Q: The target is cysteine dioxygenase, with this sequence: MVRQIQIDADQQTTLLSRCRGLRNIIKWLDSIDRRPGLSELESQLSSQEFEINALKTCIGSTDDGYQRNVIKRTQHYEIVAICWKPGQLTPIHDHKGSDCAFLILEGISTERIFEIDQSGKAVHTSTRLYSPGEICAAEEPDIHQVVNEQETELVNLHIYTPPLSEFTIYASAE

The starting design is a 64-residue minibinder: SEIEKAFKEFYLKELAKFLKLAPKAVDLGIENKLTGEEIYDLIEIQMDNFPDNVKQFIRSQKSQ

Predicted complex (target, then binder):
């Protein structure tokens, strides 16, 4: 399951007063009148330091499933902190129409990658691991699932351009 | 008109929200030792939470 919250303007002000990296990313995104390339997203994410402790005062997780904490959303982008407690996972899904870059802030991210068989079922083809500080900035028509297989929380910072609005969920072949 | 009246009421409500938020942004900026430019940036980012006419009013004040 997924829980989504939108942090309110008050919480956003508090968070942004404490996190220069987020302010800088938002200023950059607001300064462009076009969809950025994945190389630009990666470069911007890698050039900033993010205050994980400040971020965690404004975001949350839940026992019922992973939690998307929307920090800011415009017509052109959304910035989301996503939290997985141990054992939590996303559905197997695609990213229809949006580019995504994400940075691991805490924990180890397990990404399972799938292909669709003749019956429309997802077949696991590979697994990738990401550690804190690593960035994934690939254009993804790809079908994947993010899993927290560790005993501690996983916290990622995601940027979608444009905001993620529509995607397909796939059933596993087995 | 009814439309014009509804718009003015919405605008006044959103402006009131901003007027509560802006002093908080300044106080938080001072607490976190932000420069004046950084405090302005914080307020500018928050303008996206408000309608265009509220944003234009706020921006018209920064040359004062």

Where do they meet?

A: Mostly along a helical surface of the target from A9 to D30, with K72 and the loop after it at one edge. The binder's first helix covers target A9, D10, T13, T14 and S17. Its second helix lies on target L16 and I26 and pairs acidic side chains with R20, R23, K27 and K72. All structures and binding outcomes here come from computation, not experiment.

Q: Each variant is compared with the parent, the best design so far, and all swaps are in the binder. I45 rests against target L16, R23, I26 and K72. Could I45D give the binder a tighter hold?

A: No, the predicted hold is looser, with no reliable placement on the target. Aspartate probably suits this partly nonpolar patch poorly.

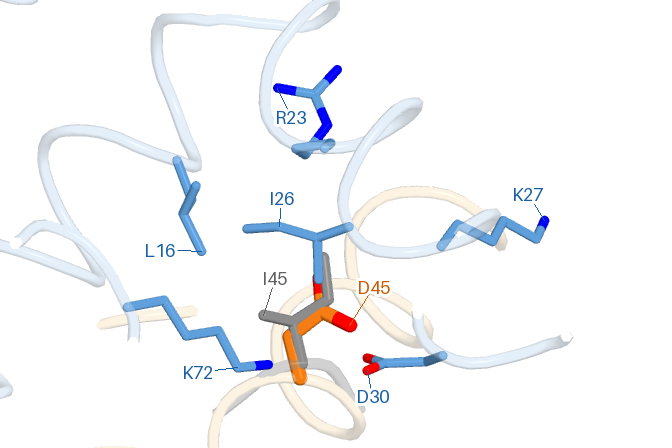
I45D, with the old side chain gray, the new one orange, and target residues including L16, R23 and I26 blue. Each close-up shows one of several predicted models, with close polar atoms joined by dashes; only those that persist from model to model count as bonds in the text.

Q: Binder Q46, in the second helix, hydrogen-bonds to target Q12 and T13. Is Q46R deleterious to binding?

A: Yes, it is predicted to be. Arginine keeps both bonds and reaches target A9, while binder D48 loses its packing against target K72. The contacts offer no clear explanation.

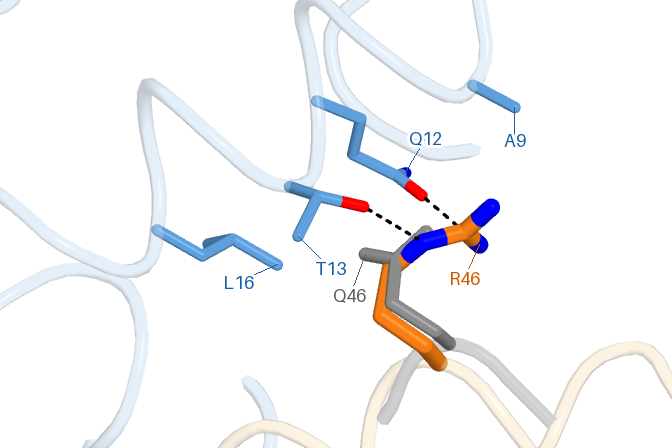
Q46R beside target A9, Q12 and T13.

Q: Binder K24 forms a salt bridge with target D10, and binder L42 touches target T13, L16 and S17. Claim: the K24R, L42F variant and the parent bind about equally. True or false?

A: False; predicted binding is far worse, and no convincing complex emerges. Both side chains grow, but neither swap can be blamed alone.

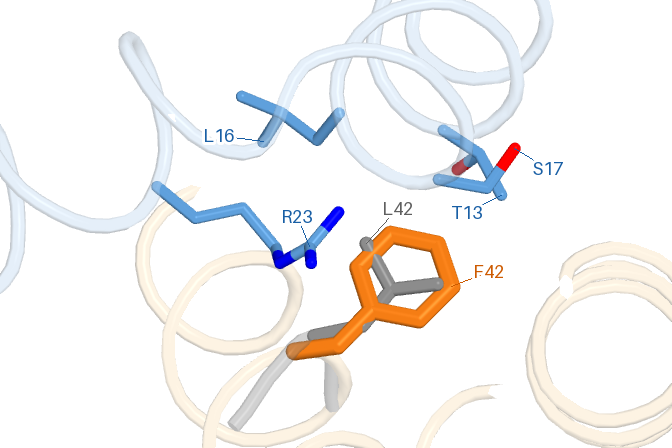
L42F among target T13, L16, S17 and R23.

Q: Binder L21 touches target A9, and I45 covers the patch around target I26. Could L21K with I45A tighten the hold?

A: No, the modelled hold loosens and the binder's position is uncertain. Losing hydrophobic packing on either helix could account for it.

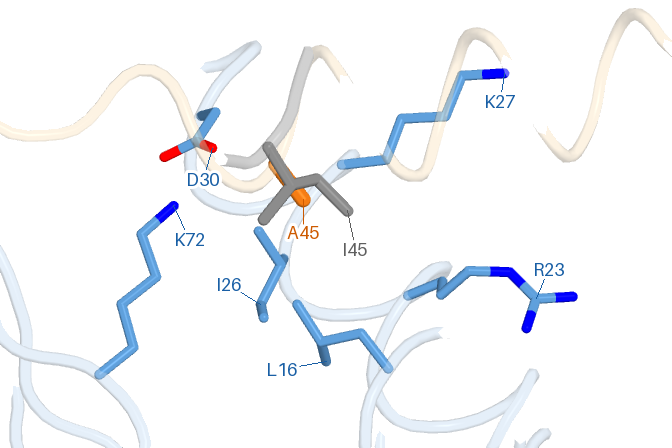
I45A near target L16, R23, I26 and K72.

Q: Binder L28 lies on target T13 and T14, and L42 on target T13, L16 and S17. Is L28R with L42M deleterious?

A: Yes, severely so in the prediction, which finds no dependable arrangement. A charge in the middle of the interface may be costly, though methionine could also contribute.

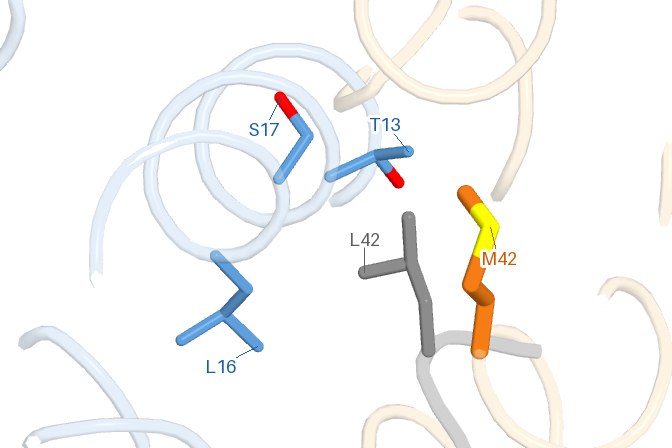
L42M, overlaid on the parent's pose, with target T13, L16 and S17.

Q: Binder N32, late in the first helix, hydrogen-bonds to target S17. Claim: N32T and the parent bind about equally. True or false?

A: True, as computed, so the parent stays. Threonine bonds to the backbone of target S17, apparently trading one small polar contact for another.

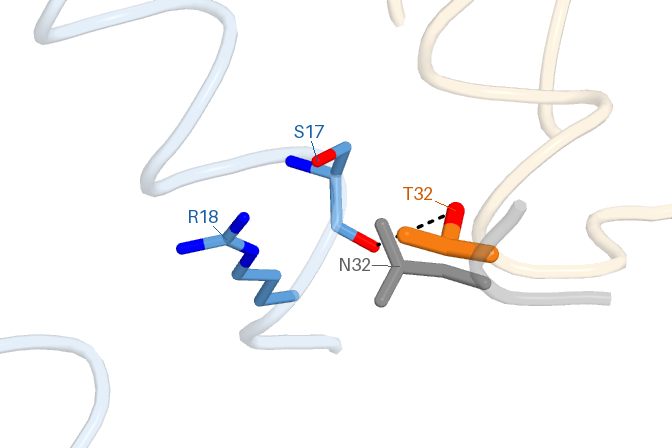
N32T next to target S17 and R18.

Q: Binder F50, in the second helix, makes no consistent contact with the target. Could F50L give a tighter hold?

A: No, the expected hold is similar, and F50 remains. Leucine does not engage the target either, and some lost packing by binder Q46 and D48 seems to matter little.

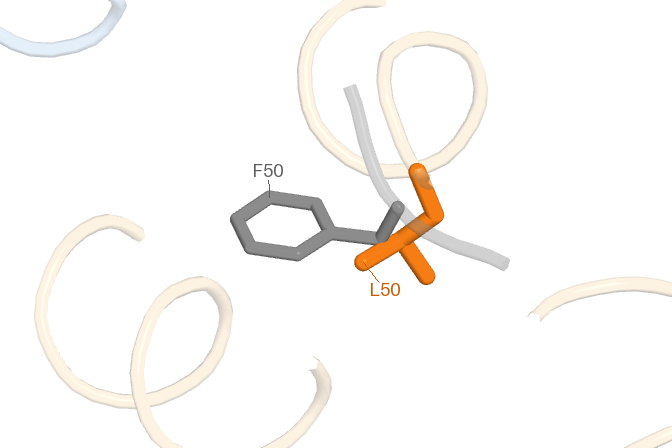
F50L, with no target residue near enough to show.

Q: Binder D48 forms a salt bridge with target K72 and sits close to the like charge of target D30. Is D48R deleterious?

A: No, it is predicted to be advantageous, and this variant becomes the parent. Arginine packs against target D30 and forms a salt bridge with it, so repulsion turned into attraction is the likely gain. Binder I45 leaves target K72, but binder N49 now hydrogen-bonds to it, and binder K24 bonds to the backbone of target D10.

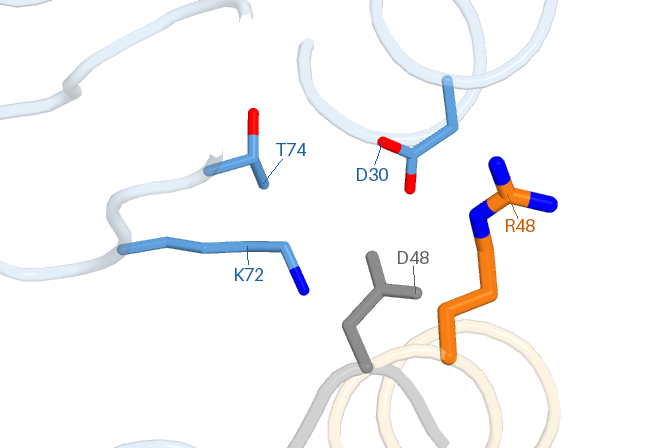
D48R with target D30, K72 and T74.

Q: Binder E37 has no lasting target contact, while Q46 bonds to target Q12 and T13. Claim: E37L with Q46E binds about as well as the parent. True or false?

A: True in the model, and neither swap is kept. L37 stays off the target, and E46 bonds to and touches target T13, perhaps because glutamate preserves glutamine's shape.

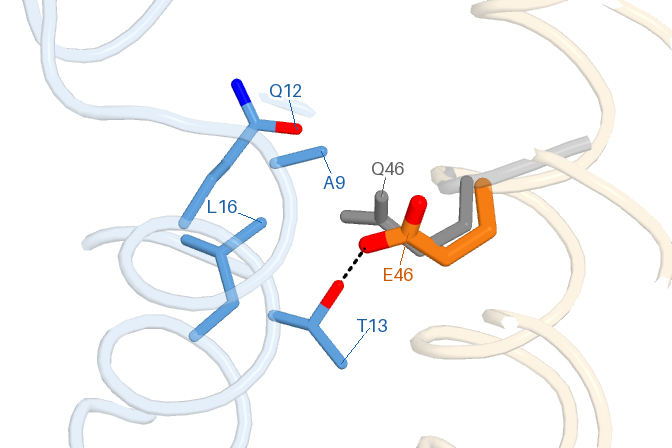
Q46E facing target Q12 and T13.

Q: Binder L28 covers target T13 and T14, and N32 bonds to target S17. Could L28F with N32D tighten the hold?

A: No, the predicted hold is much looser, with no settled binding geometry. The ring may crowd the threonines, or the new charge may be unwelcome; this pair cannot separate the two.

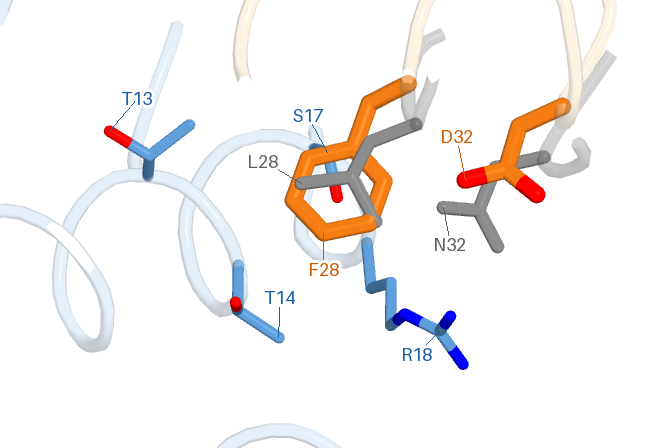
L28F and N32D along target T13, T14, S17 and R18.

Q: Binder K24 engages both the side chain and backbone of target D10, and L34, in the binder's loop, leans on target R23. Is K24Y with L34W deleterious?

A: Yes, computed binding falls sharply, leaving no trustworthy contacts to inspect. Possibly one or both aromatic rings are too bulky.

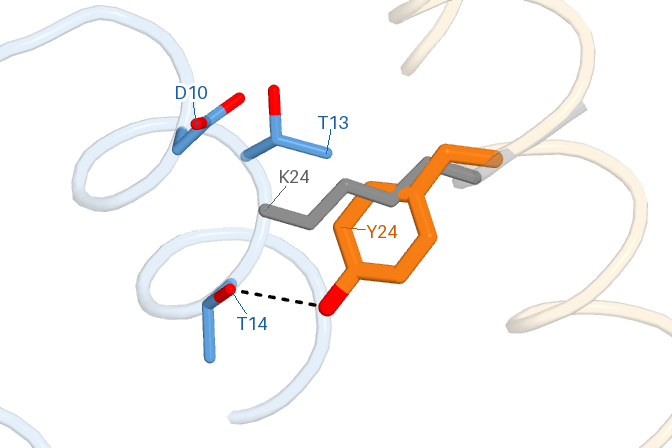
K24Y near target D10, T13 and T14.

Q: Binder I45 now touches target R23 and I26. Claim: I45S and the parent bind about equally. True or false?

A: False; the variant is predicted to bind worse. Serine hydrogen-bonds to target K72 but gives up that packing, and binder L42 loses contact with target R23. Together with the aspartate and alanine variants, this suggests position 45 needs nonpolar bulk.

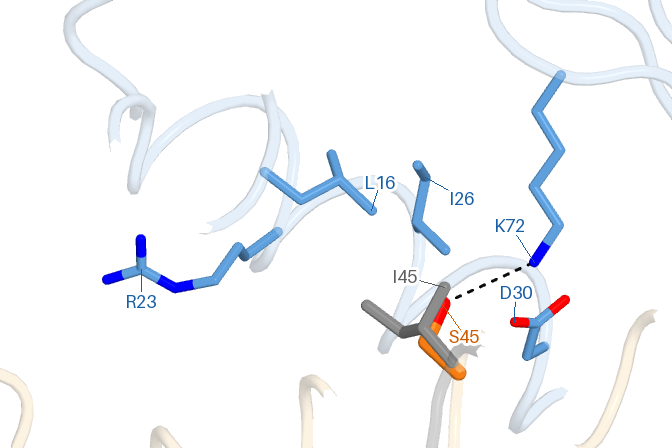
I45S beside target R23, I26 and K72.

Q: Could K24L, replacing the lysine that pairs with target D10, give a tighter hold?

A: No, the modelled hold stays similar, and lysine is retained. Leucine lies against target D10 and T13, and that packing may offset the missing salt bridge and hydrogen bond.

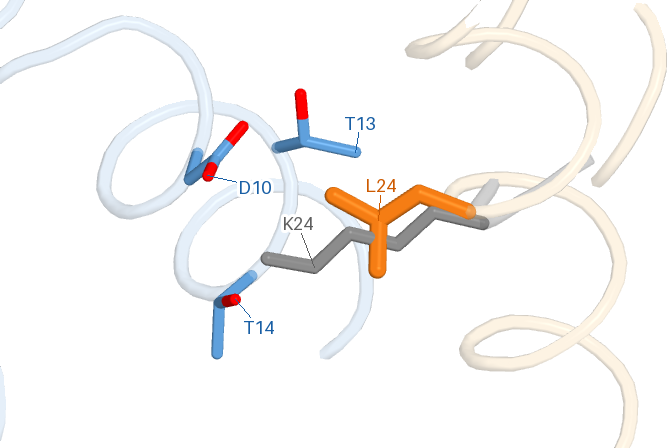
K24L with target D10, T13 and T14.

Q: Binder P23, in the first helix, has no regular target contact, and N49 hydrogen-bonds to target Q12 and K72. Is P23V with N49D deleterious?

A: No, the pair is advantageous in the prediction, and both enter the parent. D49 forms a salt bridge with target K72, while binder K24 trades its backbone bond for packing on target T13. V23 stays off the target, though removing proline might steady the helix. Either swap could be responsible.

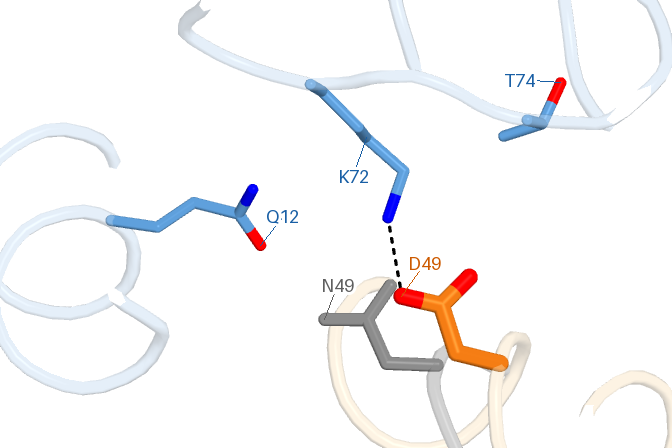
N49D near target Q12, K72 and T74.

Q: Binder K20 makes no persistent contact, and L42 touches target L16, S17 and R23. Claim: K20R with L42F binds about as well as the parent. True or false?

A: False; predicted binding is better, making this the parent. Binder R20 forms a salt bridge with target D10, and F42 adds target T13 to leucine's contacts, although binder D49 loses its bridge to target K72. Either addition may help. L42F fared badly alongside K24R in an earlier parent, so its company seems to matter.

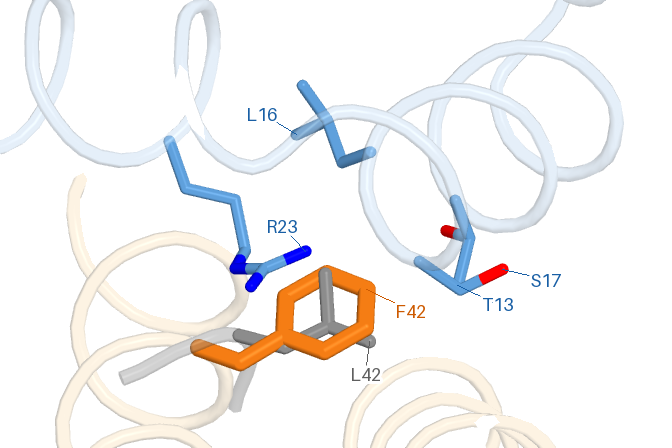
L42F with target T13, L16, S17 and R23.

Q: Binder A25 only grazes target T13, and D49 just brushes target K72 and T74. Could A25G with D49E tighten the hold?

A: No, a looser hold is predicted. E49 bridges to target K72 and binder I45 and Q46 gain contacts, but F42 comes away from target T13. Glycine may weaken the first helix, though its effect is not isolated.

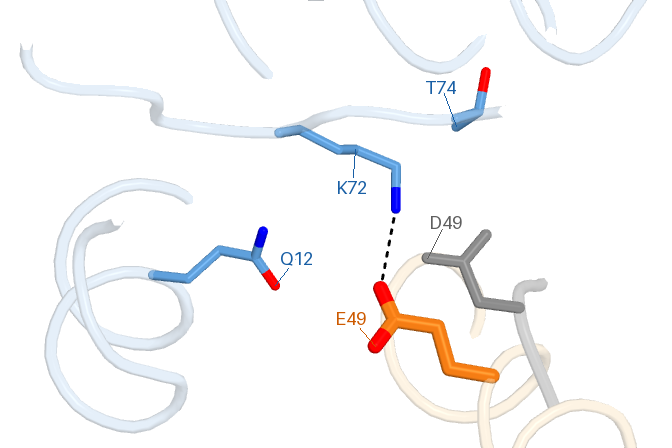
D49E beside target Q12, K72 and T74.

Q: Binder L21 sits against target A9 and D10, while D49 skims target K72 and T74. Is L21F with D49Q deleterious?

A: Yes, strongly, according to the model, which cannot place the binder reliably. An oversized ring, the lost negative charge, or both could be the cause.

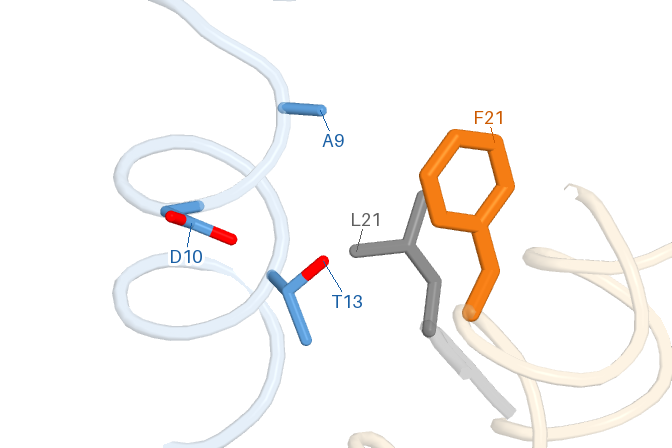
L21F next to target A9, D10 and T13.

Q: D49N alone restores asparagine at that light contact with target K72 and T74. Claim: this variant and the parent bind about equally. True or false?

A: False; it is computed to bind worse, despite hydrogen bonds to target Q12 and K72. This isolates a benefit of aspartate, perhaps attraction to the lysine even without a close salt bridge.

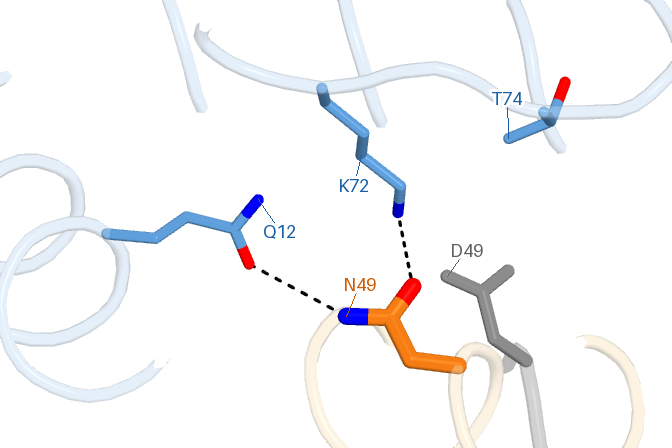
D49N with target Q12, K72 and T74.

Q: Which design comes out best overall?

A: The one carrying K20R, P23V, L42F, D48R and N49D. It is predicted to bind far better than the start, with a confidently modelled interface: SEIEKAFKEFYLKELAKFLRLAVKAVDLGIENKLTGEEIYDFIEIQMRDFPDNVKQFIRSQKSQ

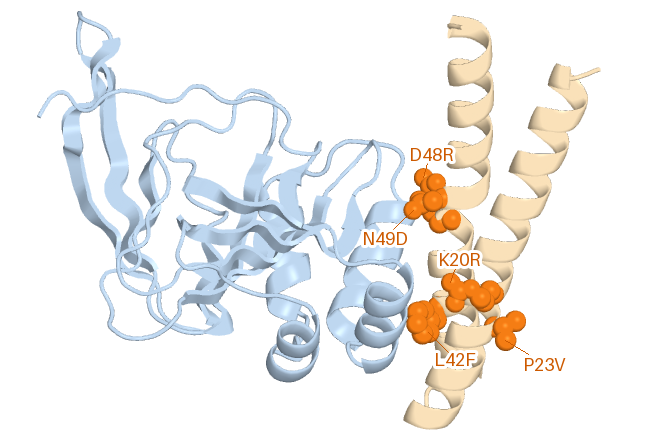
The final complex, with the target pale blue, the binder pale orange and the changed side chains as orange spheres.

Q: What does this target want from a binder?

A: The predictions favor a nonpolar center. In the first helix, L21 covers target A9 and D10, and L28 covers target T13, T14 and S17. In the second, F42 spans target T13, L16, S17 and R23, and I45 meets target R23 and I26. The loop's L34 also rests on target R23, while binder N32 and Q46 supply hydrogen bonds to target S17 and T13.

Around that center, they favor complementary charges: binder R20 and K24 by target D10, E38 by target R23, D41 by target K27, R48 by target D30, and D49 near target K72. Single swaps support R48 and D49 most directly. There is some latitude for leucine at binder position 24, threonine at 32 and glutamate at 46.

They argue against small or polar residues at binder position 45, arginine at 46, and aspartate at 48. Charged or aromatic residues at 21 and 28, large rings at 24 and 34, and glycine at 25 also look risky, though that evidence comes only from paired swaps.